The target is the archaeal DNA-directed RNA polymerase subunit Rpo5.

Target sequence: MAAKKEFDIFTHELVPEHRILSEEEKEELLRKYRIKISQLPQIKASDPAVVALGAKPGDVLEIKRKSPTAGYYYYYRLVVED

Starting antibody Fv, with its heavy chain (HC) and light chain (LC) each numbered sequentially: VH: QVQLQESGPGLVKPSETLSLTCTVSGFPVNENWSHWVRQAPGKGLEWLGVIFPNGGATYNTPFTSRLTISVDTSKNQFSLKLSSVTAADTAVYYCARSDMFPFDHWGQGTLVTVSS VL: EIVLTQSPDFQSVTPKEKVTITCRASQSVRIYLHWYQQKPDQSPKLLIKHASVLDSGIPSRFSGSGSGTDFTLTINSLEAEDAATYYCQQSYELPFTFGQGTKLEIK

All structures and binding effects described here come from computer prediction, not from laboratory measurement.

Up, down, or flat: where does binding go after LC E93→Q?

Prediction: Flat. In CDR-L3, the glutamate only grazes target K32 and Y33, and the glutamine grazes Y33 alone. The negative charge seems to contribute little from this fringe position, even with a lysine nearby. The starting sequence remains the working design.

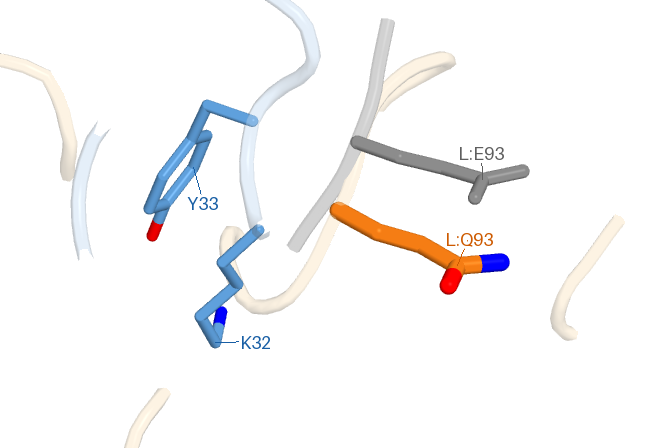
LC E93→Q beside target K32 and Y33, with the old side chain in gray, the new one in orange and target residues in blue. These views use one predicted model apiece and draw its polar contacts as dashes; a bond that most other predictions lack is treated as absent in the text.

Does HC S34→Y make this antibody a weaker binder of Rpo5?

Prediction: No, a stronger one. Neither serine nor tyrosine keeps steady contact with the target from this CDR-H1 position, but two neighbors gain contacts: HC E31 forms a salt bridge with target K44, and HC N32 settles against target P41. The larger side chain may act indirectly by supporting the loop. This variant becomes the working design.

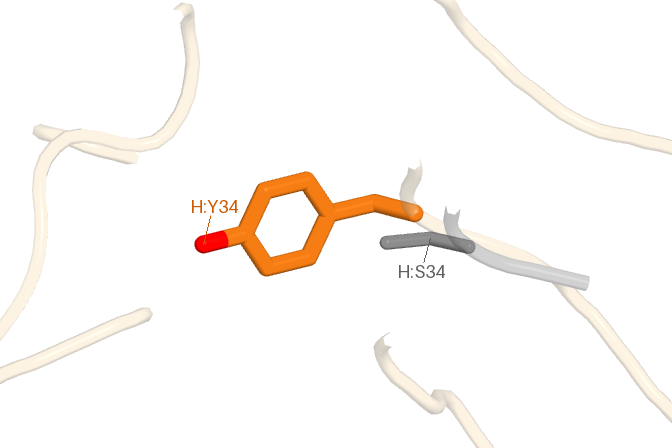
HC S34→Y, with no target residue near enough to be drawn.

Is HC D99→I likely to make the antibody stickier toward the target?

Prediction: No, likely less sticky. The CDR-H3 aspartate lies against target Y75 and forms a salt bridge with R77. Isoleucine touches both and adds target P41, but cannot pair charges. The added packing does not pay off, perhaps because a side chain that branches close to the backbone sits awkwardly here. The aspartate stays.

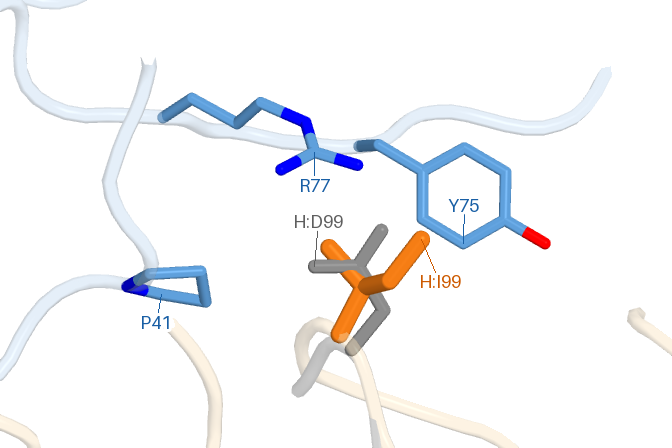
HC D99→I with target P41, Y75 and R77.

If you tried HC F101→L/LC Y32→F, what would you anticipate for binding?

Prediction: A decline. HC F101 in CDR-H3 rests on target Y76, whereas leucine only skims target Y33 and Y74. In CDR-L1, removing the hydroxyl of LC Y32 trades a faint contact with target Y76 for one with K32. LC Y92 also loses its backbone hydrogen bond to target K32. Lost aromatic packing is a plausible cause, though the two replacements cannot be judged separately. Neither is kept.

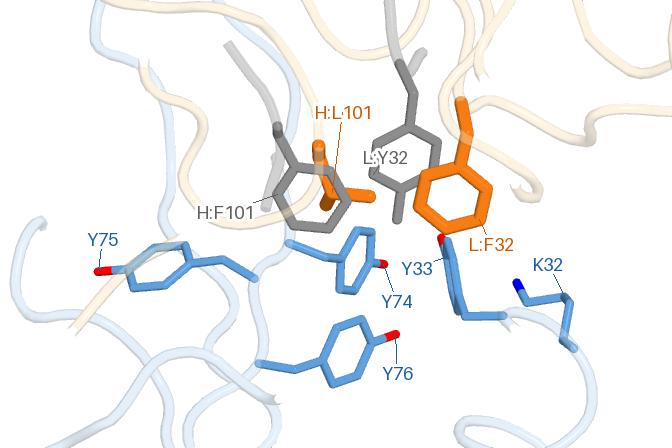
HC F101→L/LC Y32→F with target K32, Y33, Y74, Y75 and Y76.

Does HC M100→F weaken binding?

Prediction: Yes, it does. This CDR-H3 methionine fits against a largely hydrophobic patch formed by target Y33, L40, P41 and Y76. Phenylalanine meets the same residues, so the contacts alone do not explain the decline. A flexible, unbranched chain may follow this surface better than a rigid ring. The working design keeps methionine.

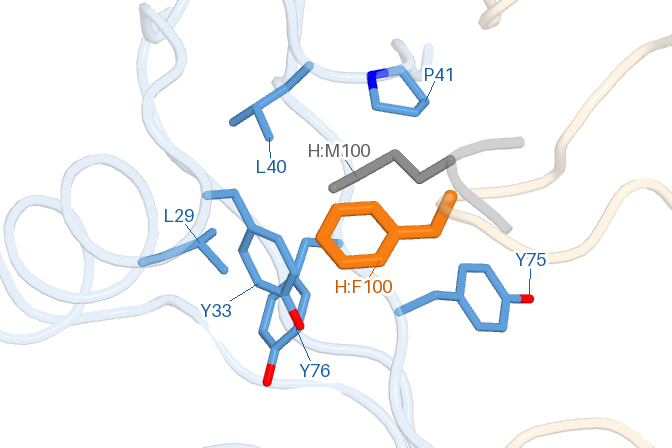
HC M100→F among target L29, Y33, L40, P41, Y75 and Y76.

Can you tell whether the HC N32→L/HC P102→E variant gains or loses affinity for the target?

Prediction: It gains affinity, by a large margin. In CDR-H1, leucine lies against target P41 as asparagine does, offering a nonpolar surface that should suit the proline ring. In CDR-H3, HC P102 has no lasting target contact, while glutamate both leans on target Y75 and hydrogen bonds to it. The gain comes despite HC M100 losing touch with target Y76. Either replacement or both could be responsible, and both enter the working design.

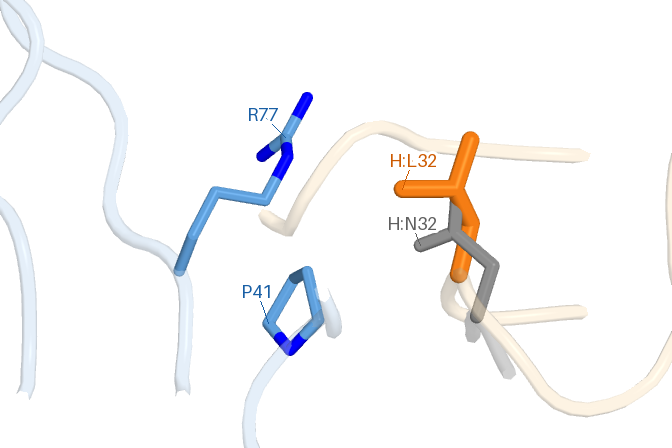
HC N32→L with target P41 and R77.

After HC W33→V, is binding up, down, or flat?

Prediction: Down, sharply. The CDR-H1 tryptophan covers target I35 and P41 and hydrogen bonds to the backbone of Q39. Valine has neither the broad ring nor a side-chain donor, which probably accounts for the loss. Its modelled position is uncertain, however, so its own contacts cannot be described. The tryptophan is retained.

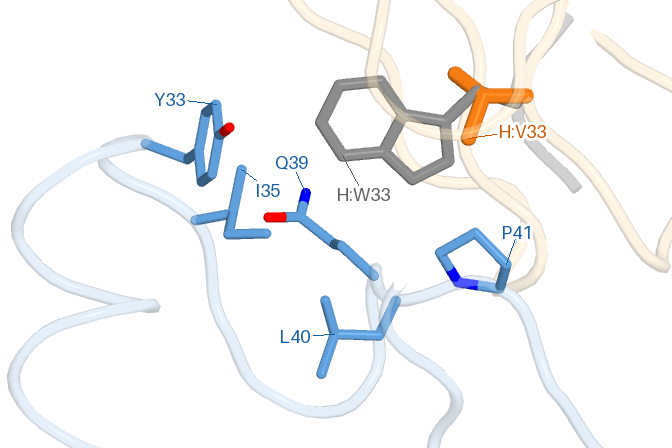
HC W33→V with target Y33, I35, Q39, L40 and P41.

Does HC F101→M/LC V53→I make the antibody a weaker binder?

Prediction: Yes, weaker. HC F101 now sits among target Y33, Y75 and Y76, and methionine holds on to Y76 only. In CDR-L2, isoleucine keeps the valine's contacts with target S67 and Y73 and adds A70. Elsewhere, the salt bridge from HC D99 to target R77 and the hydrogen bond from LC H50 to target Y75 disappear. The result again suggests that the target's tyrosines favor a ring at HC 101, although the second replacement may share the cost. Both are set aside.

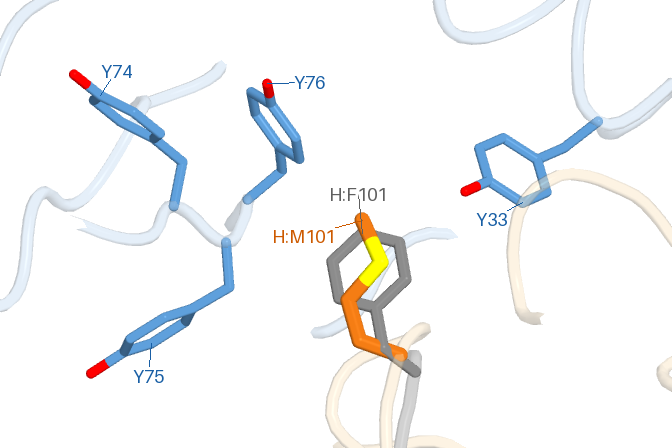
HC F101→M with target Y33, Y74, Y75 and Y76.

Is HC D99→M likely to make the antibody cling more tightly to Rpo5?

Prediction: No, binding is likely unchanged. Methionine preserves the packing against target Y75 and gives up the salt bridge with R77, while neighboring HC M100 picks up target L29 and Y76. The salt bridge thus looks dispensable, at least when other packing is gained. An unbranched chain may fit more easily than isoleucine, though the two are tried in different working designs. With no advantage predicted, the aspartate stays.

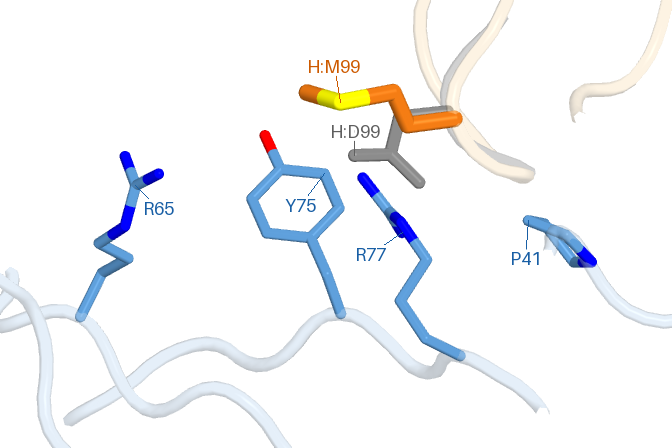
HC D99→M with target P41, R65, Y75 and R77.

What would you expect for binding if you tried LC L94→G?

Prediction: A decline. This CDR-L3 leucine just brushes target Y33, and glycine makes no consistent contact. Meanwhile HC M100 gains packing with target Y76, and LC S52 gains a hydrogen bond to target T69, so the contacts offer no clear explanation. Glycine may leave the loop too flexible. The replacement is dropped.

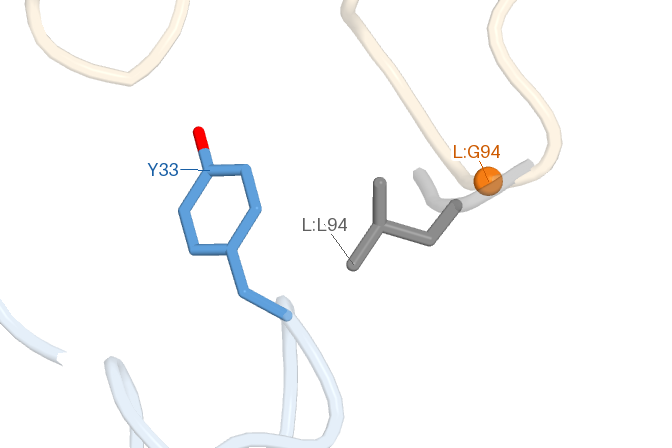
LC L94→G with target Y33.

Does HC L32→F/LC K49→S weaken binding?

Prediction: Yes, it does. Phenylalanine at HC 32 loses the leucine's packing against target P41 and only grazes R77. In the light-chain framework, the long side chain of LC K49 lies against target Y73, a contact that serine does not sustain. LC H50 also exchanges its hydrogen bond to target Y75 for simple packing. Each replacement removes a contact, so either could contribute, and neither is carried forward.

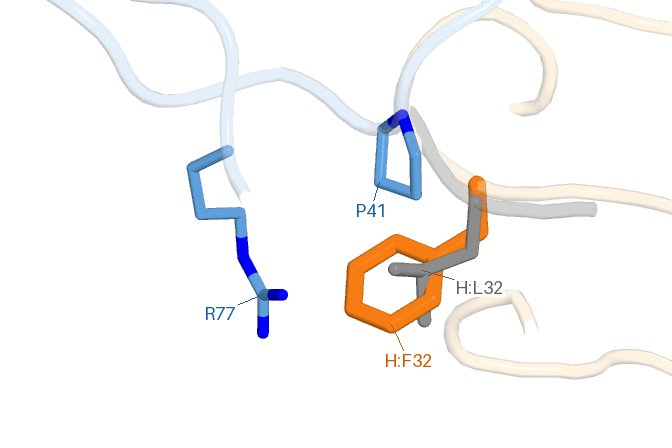
HC L32→F with target P41 and R77.

Would you say the HC F52→L/LC Y92→L variant gains or loses affinity?

Prediction: It loses a great deal of affinity. HC F52 in CDR-H2 spans target I35 and Q39, while leucine reaches only Q39. LC Y92 in CDR-L3 rests against target K32 and makes backbone hydrogen bonds to K32 and Y33; leucine leaves only glancing contact with them. That ring may help hold the backbone in bonding position, although its share of the loss is not isolated. The working design keeps both aromatic residues.

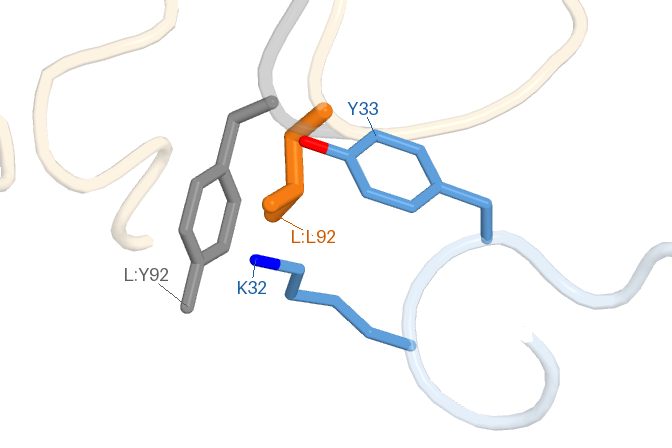
LC Y92→L with target K32 and Y33.

Up, down, or flat: how does binding respond to LC V53→W/LC L94→M?

Prediction: Far down. Tryptophan in CDR-L2 touches target S67 and Y73, just as valine does, and methionine in CDR-L3 loses the leucine's faint contact with target Y33. Further away, target Y75 loses both its packing with HC F101 and its hydrogen bond with LC H50. The bulky tryptophan might displace this strand of the target, but the methionine could matter too. The working design is unchanged.

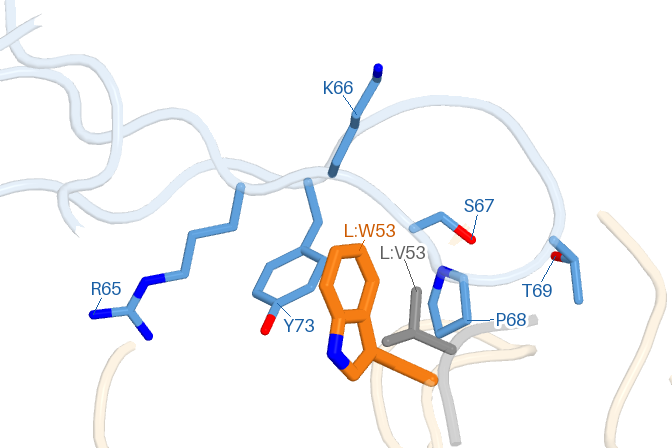
LC V53→W with target R65, K66, S67, P68, T69 and Y73.

Does LC P95→E leave the antibody a weaker binder of the target?

Prediction: No, a stronger one. Neither side chain engages the target steadily from this CDR-L3 position, and the contacts give no reason for the gain. Removing proline could let the loop relax, or the added negative charge could complement a lysine-rich target, but both ideas are conjecture. The replacement joins the working design.

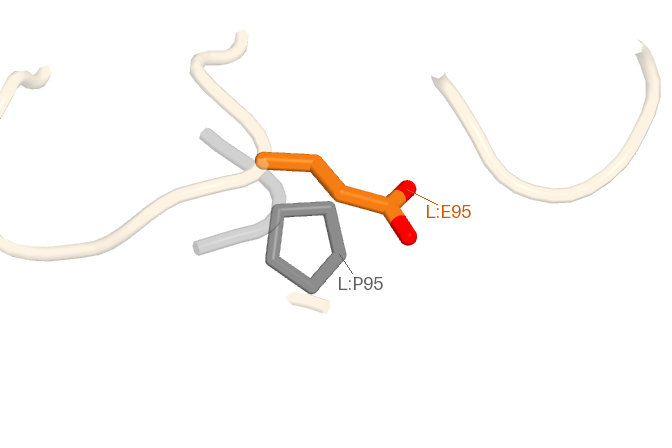
LC P95→E, with no target residue close enough to appear.

Is LC S91→D likely to make the antibody stickier?

Prediction: No, likely less sticky. Both residues make the same backbone hydrogen bond from CDR-L3 to target Y33, and LC L94 even gains packing against that tyrosine. These contacts do not account for the decline. One possibility is the cost of partly burying a charge where a small neutral group fits. The serine stays.

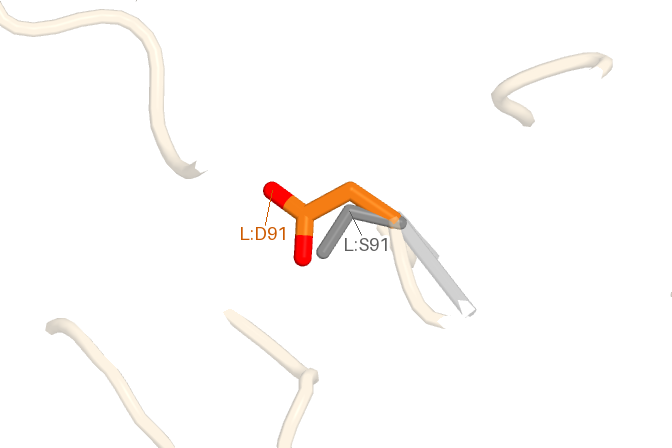
LC S91→D, shown without target residues.

If you tried HC E31→S/HC M100→V, what outcome would you anticipate?

Prediction: A steep decline in binding. Serine in CDR-H1 keeps the backbone-to-backbone hydrogen bond with target Q42 but loses the salt bridge with K44. In CDR-H3, the shorter valine retains target P41 and gives up the methionine's contacts with Y33 and L40. HC N54 also loses a hydrogen bond to target Q39. Lost charge pairing and reduced hydrophobic reach may both contribute. Neither replacement is kept.

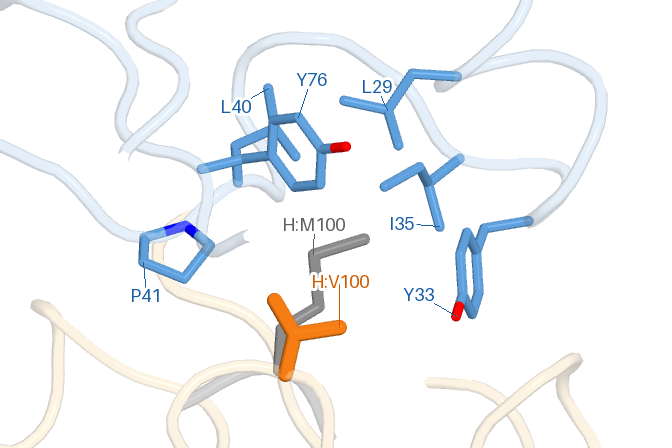
HC M100→V with target L29, Y33, I35, L40, P41 and Y76.

The best design overall carries HC N32→L/HC S34→Y/HC P102→E/LC P95→E. It is predicted to bind far better than the start, and its interface is modelled with confidence.

Final sequence: VH: QVQLQESGPGLVKPSETLSLTCTVSGFPVNELWYHWVRQAPGKGLEWLGVIFPNGGATYNTPFTSRLTISVDTSKNQFSLKLSSVTAADTAVYYCARSDMFEFDHWGQGTLVTVSS VL: EIVLTQSPDFQSVTPKEKVTITCRASQSVRIYLHWYQQKPDQSPKLLIKHASVLDSGIPSRFSGSGSGTDFTLTINSLEAEDAATYYCQQSYELEFTFGQGTKLEIK

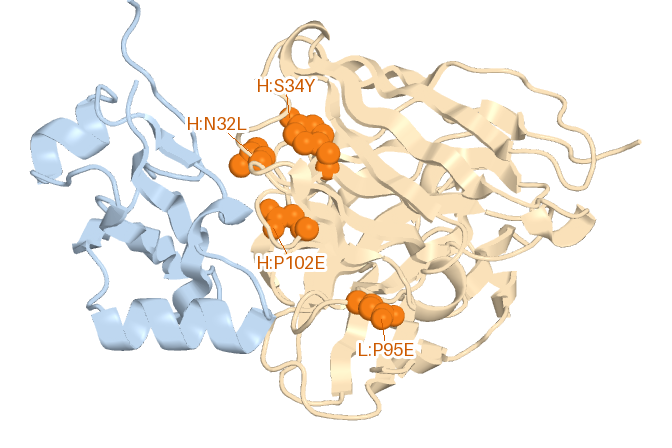
The whole final complex, with the target in pale blue, the antibody in pale orange and side chains that differ from the start as orange spheres.

Against Rpo5, the predictions favor broad nonpolar coverage around target I35, L40 and P41: aromatic rings at HC 33 and HC 52, a flexible methionine at HC 100 and probably leucine at HC 32. Target Y33, Y75 and Y76 appear to suit phenylalanine at HC 101. On the light chain, the favored design places a compact valine at LC 53 against target S67 and Y73, and tyrosine at LC 92 against target K32. Apart from HC 33 and HC 100, these preferences rest only on paired replacements.

Polar contacts complete the modelled interface. HC E31 pairs with target K44, HC N54 hydrogen bonds to target S38 and Q39, and HC E102 and LC H50 both hydrogen bond to target Y75. HC 99 accepts aspartate or methionine. Away from direct contact, the predictions favor tyrosine at HC 34 and glutamate at LC 95.

They weigh against shrinking the aromatic contacts, placing a ring or a short branched chain at HC 100, and using isoleucine at HC 99, aspartate at LC 91 or glycine at LC 94. More tentatively, they also disfavor bulky rings at HC 32 and LC 53.